The site on this Sphingomonas response regulator posed a mixed chemical problem: nonpolar side chains lay among acidic ones, so a binder had to cover a hydrophobic surface while accommodating the charges around it. All structures and binding effects described here were estimated by computation and would need to be confirmed by experiment.

Target sequence: MRILLVEDEPAVREELCEFLELRGFAVCAVGDVKNAVQALQEGWRPCALLTDFNLPDGSGLDLIRTIRHSLKFGPEVAPALLMTGHTDLTEQVRLALAQEQVAMLTKPLDPAALLQMLWPATVRTSR

Starting 74-residue minibinder: DERFRRAYRRKLERLRRIIDVMEKDKKPPKRVKDLARFRFNLFRPYYYEFLPGPGSEEGLRLLEKAEKVLEENQ

This is the structural model for those sequences.
Amino acid sequence: MRILLVEDEPAVREELCEFLELRGFAVCAVGDVKNAVQALQEGWRPCALLTDFNLPDGSGLDLIRTIRHSLKFGPEVAPALLMTGHTDLTEQVRLALAQEQVAMLTKPLDPAALLQMLWPATVRTSR
Amino acid sequence: DERFRRAYRRKLERLRRIIDVMEKDKKPPKRVKDLARFRFNLFRPYYYEFLPGPGSEEGLRLLEKAEKVLEENQ
Repeated sequence: MRILLVEDEPAVREELCEFLELRGFAVCAVGDVKNAVQALQEGWRPCALLTDFNLPDGSGLDLIRTIRHSLKFGPEVAPALLMTGHTDLTEQVRLALAQEQVAMLTKPLDPAALLQMLWPATVRTSR
Repeated sequence: DERFRRAYRRKLERLRRIIDVMEKDKKPPKRVKDLARFRFNLFRPYYYEFLPGPGSEEGLRLLEKAEKVLEENQ
């Protein structure tokens, strides 16, 4: 099961990547929108996109929109999970998430909630 | 599994270090508090998945200390 992880904080990126890999996920971990798009262009095809809302070079929500509306990538990338802080979760953001049918995880992340949202890709089907 | 035991050790040490930093800083920055909470949340599943094991008493003491320090720095 392949994940594209987009997280700009290096410690969180490394430690979350390790957590997922120990549970059998293949993870491509990048720090910004540019490198996320580059990974897709180079052939990384995730079963799930996990991204921060705030990235150094843009919004994770805009990244999801770009990927989903791309003729090259769109049908192959689902689900998308957005990692948000409570202060980032305004009514405007909530409405946009509903429009794009994007699941969200509030920060600081709860690993049990993360694994539950990745359920179709969990270790249960791959030992 | 030796890989899980090594990962457990790394997560224990990372949590311990940031909790020690928070204890020494009377007003830790928000970024430090957020990272500490993330590491606390991440460490718990490692702890519970490897019980009983070498260092589980140390892990329990760290969880109890970390929870207290995090509550004091909400």

The binder's first helix met target E14, E15, E18 and L22, while its second crossed target V12, E15 and F19 and reached the loop containing P108 and L109. Each trial modified the template, meaning the best design up to that point.

Trial 1 made the substitution L42R in binder helix 2, where the leucine lay against target E15 and F19. Predicted affinity decreased sharply. No reliable binding mode emerged, probably because a charged side chain suited the surface of F19 poorly, even with a glutamate nearby.

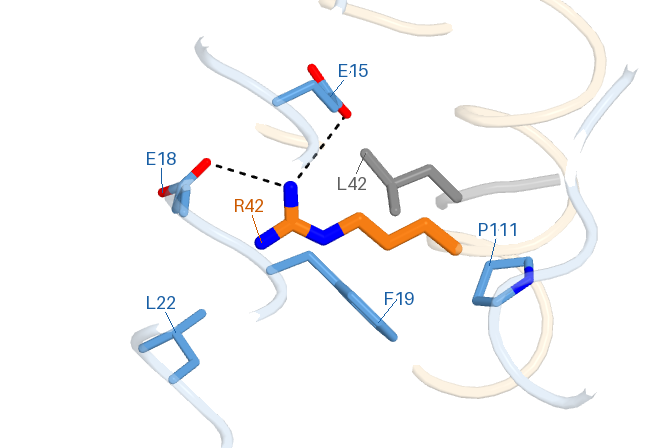
L42R near target E15 and F19, with the old side chain in gray, the new one in orange and target residues in blue. Each close-up shows one of several predicted models, with close polar atoms joined by dashes; only those that persist from model to model count as bonds in the text.

Trial 2 introduced K26P/R39Y. Binder K26 sat in a loop without a consistent target contact, and R39, in helix 2, packed and formed a salt bridge with target E15. Predicted affinity increased, and this variant became the template. Y39 still rested on E15, binder K11 gained packing and a salt bridge there, and binder D34 reached target P108. Binder R14 lost its bridge to target E18, and binder L35 left target A11. The ring may have covered E15 while K11 took over charge pairing, although proline could also have helped by stiffening the loop.

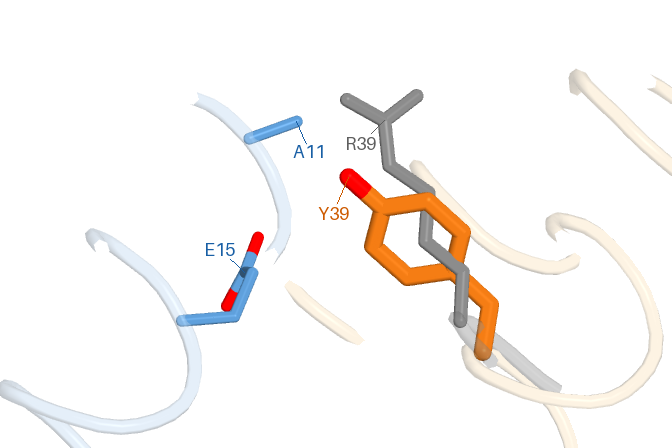
R39Y beside target A11 and E15.

In trial 3, K11A/L15A shortened two side chains in helix 1. K11 lay along target E15 and formed salt bridges with both E15 and E18, whereas binder L15 had no regular partner on the target. The predicted loss was large, and the complex could not be modelled with confidence. Lost charge pairing, weaker packing within the binder, or both could have been responsible.

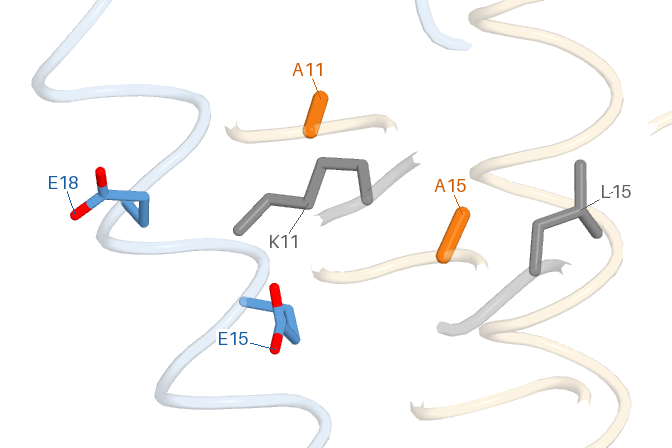
K11A/L15A with target E15 and E18.

Trial 4 tested F43L at a helix 2 position that made no sustained contact with the target. Predicted affinity decreased greatly. The leucine did not engage the target either, but binder D34, F38 and N41 lost packing against target P108, L109 and D110, respectively. F43 may therefore have supported the interface indirectly, by holding helix 2 in position.

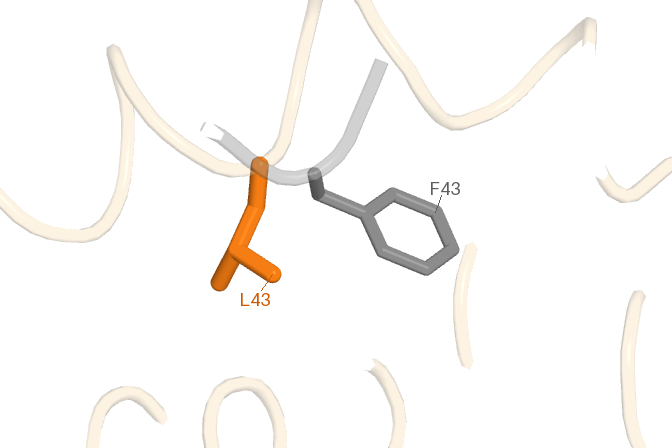
F43L, with no target residue near enough to be drawn.

Trial 5 used F38R to replace a helix 2 phenylalanine nestled among target V12, E15, L16 and L109. A large predicted loss followed, with no dependable placement of the binder. The likely cost was that of forcing a charge into a mostly nonpolar hollow.

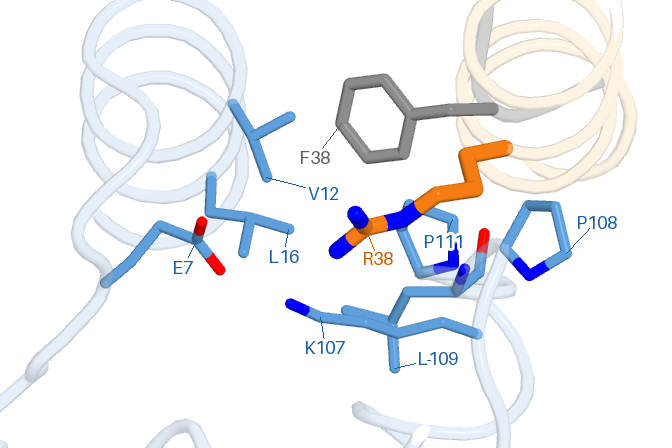
F38R laid onto the earlier design's pose, near target V12, L16 and L109.

Trial 6 combined N41Y/K68R. In helix 2, N41 formed a hydrogen bond to the backbone of target L109 and touched D110, while K68 in helix 3 had no stable target partner. Predicted affinity was essentially unchanged, and the template was retained. Y41 lay against target P108, while binder D34 lost its contact with P108 and binder F38 lost its contact with L109. The new ring packing may have roughly offset the interactions given up.

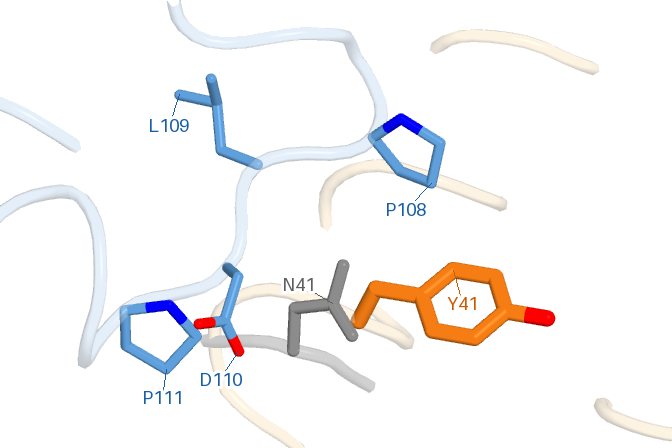
N41Y beside target P108, L109 and D110.

In trial 7, R10K/F38S altered both the helix 1 arginine paired with target E18 and the phenylalanine seated against target V12, E15, L16 and L109. Predicted affinity decreased steeply, and the bound arrangement became uncertain. Lysine preserved the charge, whereas serine removed the ring, making F38S the more plausible cause, though neither substitution was tested alone.

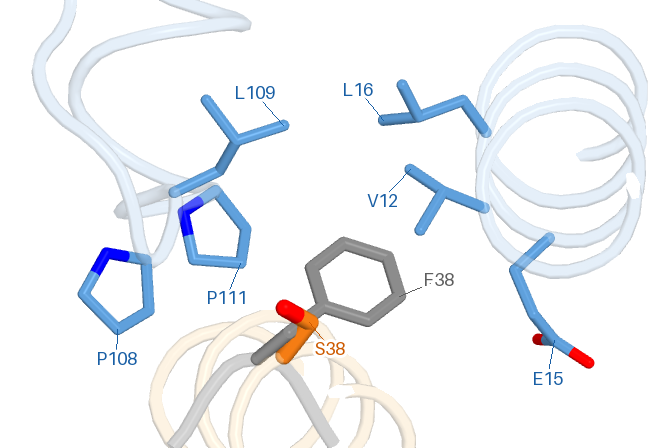
F38S among target V12, E15, L16 and L109.

Trial 8 applied R14A to a helix 1 arginine that lay against target E15 and formed a salt bridge with it. The result was a predicted gain, and the substitution was carried forward. A14 had no persistent target contact and none appeared elsewhere, so the contacts did not explain the gain. Possibly the arginine was redundant, with binder K11 already paired to E15.

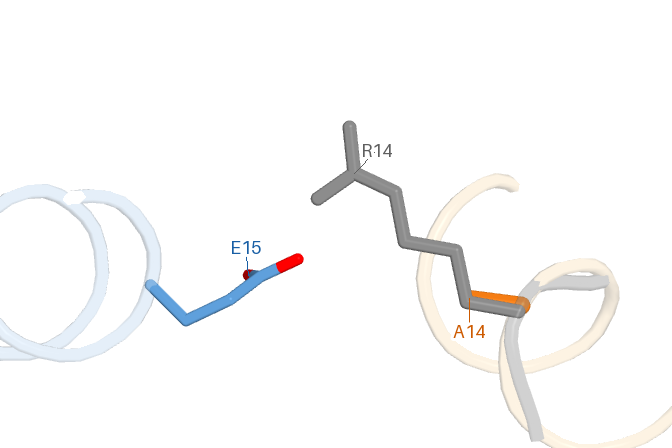
R14A next to target E15.

Trial 9 made F38M/Y39R in helix 2. F38 occupied the hollow lined by target V12, L16 and L109, and Y39 by now had a hydrogen bond to target E15 as well as packing there. The pair produced a large predicted loss and no trustworthy model of the complex. Flexible methionine may have filled the hollow less well, and arginine gave up the ring over E15, but their effects could not be separated.

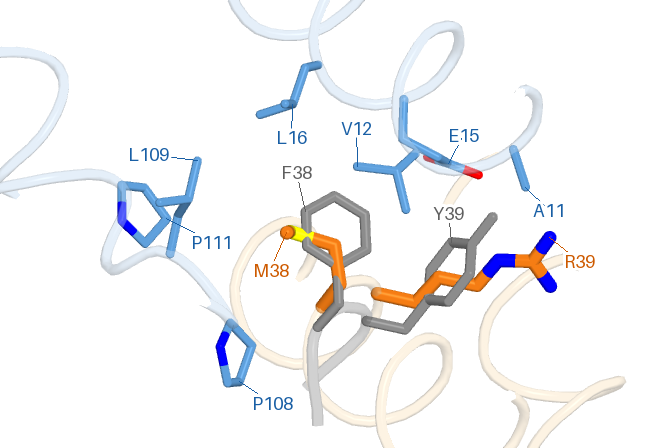
F38M/Y39R with target A11, V12, E15, L16 and L109.

Trial 10 introduced R31T in helix 2, where the arginine formed a salt bridge with target E9. Predicted affinity decreased markedly, and the binder's position was left unresolved. Short, neutral threonine presumably could not replace an ion pair that secured this end of the interface.

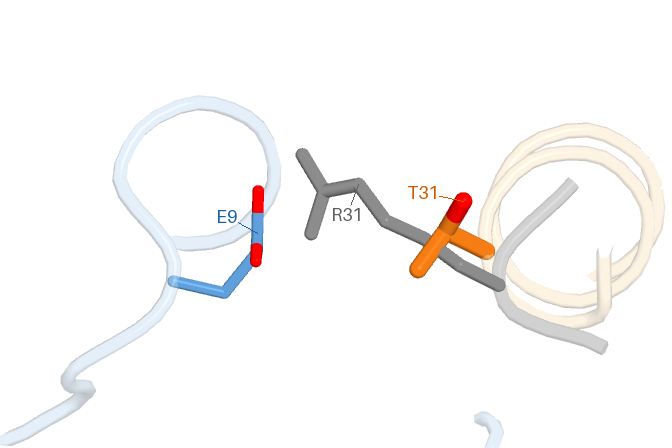
R31T laid onto the earlier design's pose, with target E9.

In trial 11, Y46W enlarged a helix 2 ring that rested on target F19 and L22. The predicted loss was large. W46 touched only L22, binder P45 lost contact with F19, and binder Y39 lost its hydrogen bond to target E15. The bulkier indole seemed to fit this patch poorly and may have displaced the helix.

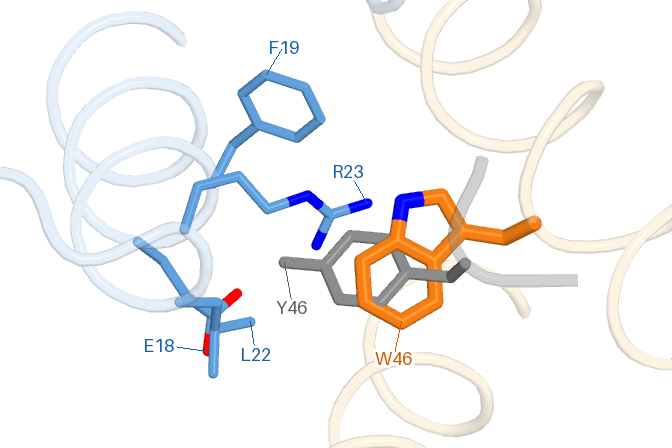
Y46W near target E18, F19, L22 and R23.

Trial 12 paired two helix 2 substitutions, F38Y/E49R. F38 contacted target V12, E15, L16 and L109, and E49 formed a salt bridge with target R23. Predicted affinity decreased sharply, with no well-defined complex. A hydroxyl buried in the hollow and repulsion between R49 and target R23 were both reasonable explanations.

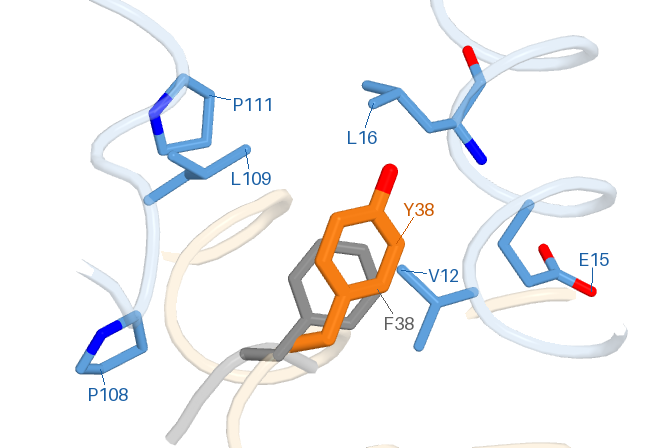
F38Y among target V12, E15, L16 and L109.

Trial 13, R10E, reversed the charge of a helix 1 residue paired with target E18. It brought a large predicted loss, and no convincing bound structure was obtained. An attraction had probably become a repulsion along the target's acidic helix.

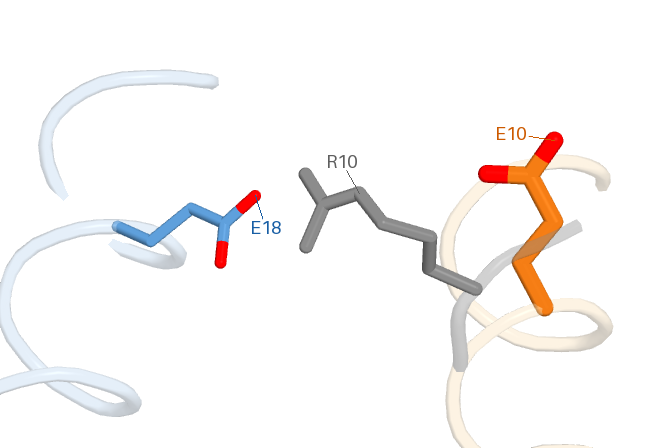
R10E beside target E18.

Trial 14 tested P45A, replacing a proline within helix 2 that touched target F19. Predicted affinity increased, and the variant became the template. A45 kept the F19 contact, and neighbouring binder R44 formed a new salt bridge with target D110. Alanine restores the backbone hydrogen-bond donor that proline lacks, so a more regular helix may have brought R44 within reach.

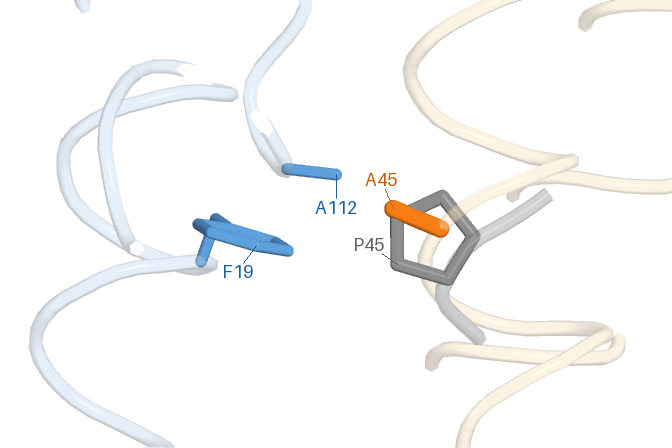
P45A with target F19 and A112.

In trial 15, Y39L replaced the helix 2 tyrosine that covered target E15 and donated a hydrogen bond to it. Predicted affinity decreased. Leucine only grazed E15, and binder D34 lost contact with target P108, suggesting that the tyrosine's reach and hydroxyl mattered more than hydrophobicity alone.

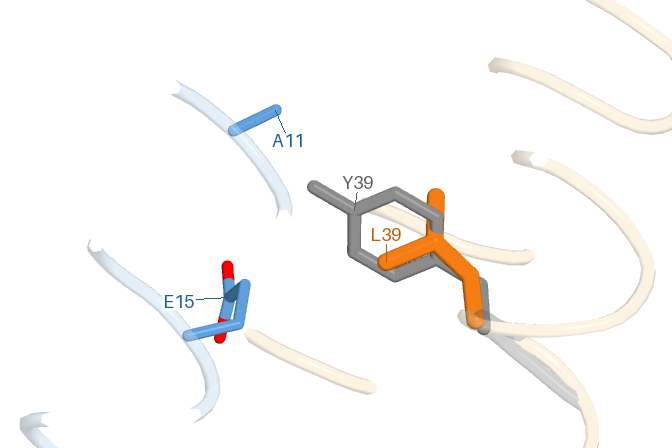
Y39L beside target A11 and E15.

Trial 16 made E13A in binder helix 1, at a glutamate with no lasting target contact. Predicted affinity stayed about level, and the substitution was not kept. Alanine also found no partner, consistent with a position that contributed little to the interface.

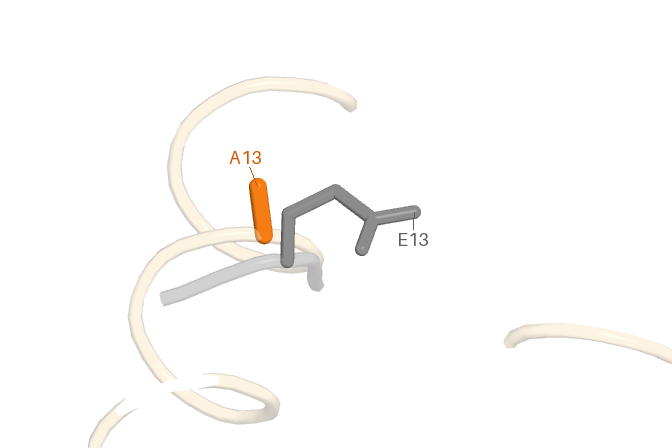
E13A, with no target residue close enough to be shown.

The best design carried R14A/K26P/R39Y/P45A. It showed a large predicted gain over the starting binder, and its interface was modelled with confidence.

Final sequence: DERFRRAYRRKLEALRRIIDVMEKDPKPPKRVKDLARFYFNLFRAYYYEFLPGPGSEEGLRLLEKAEKVLEENQ

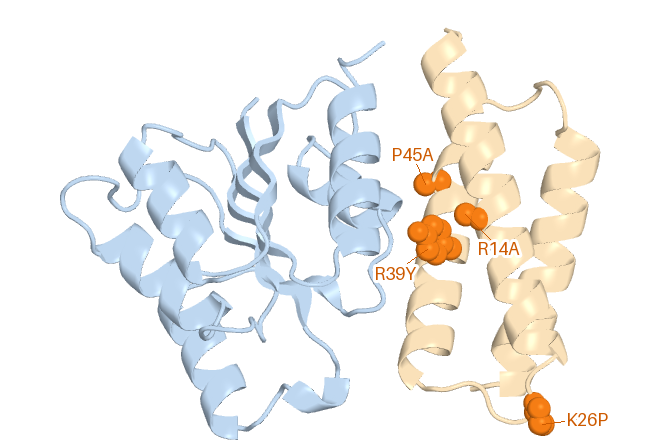
The final complex, with the target in pale blue, the binder in pale orange and side chains that differ from the start as orange spheres.

Overall, the predictions favored a binder that laid a closely fitted, largely nonpolar face of helix 2 across the site. Its main elements were phenylalanine at position 38 against target V12, L16 and L109, leucine at 42 against target F19 and P111, and tyrosine at 46 against target F19 and L22. Tyrosine at 39 suited target E15, and alanine was preferred to proline at 45. Around this core, the favored design matched charges: binder R10 and R31 paired with target E18 and E9, and binder K11 with target E15 and E18. Binder R44 and E49 paired with target D110 and R23, although these two bridges and those of K11 were never tested in isolation.

The predictions argued against arginine at binder positions 38 or 42, tryptophan at 46, leucine at 39, an acid at 10 and threonine at 31. Every variant lacking F38 fared much worse in predicted affinity, though most carried a second substitution. Direct contact was an incomplete guide, since the predictions favored keeping binder F43, which did not engage the target, and giving up binder R14, which did.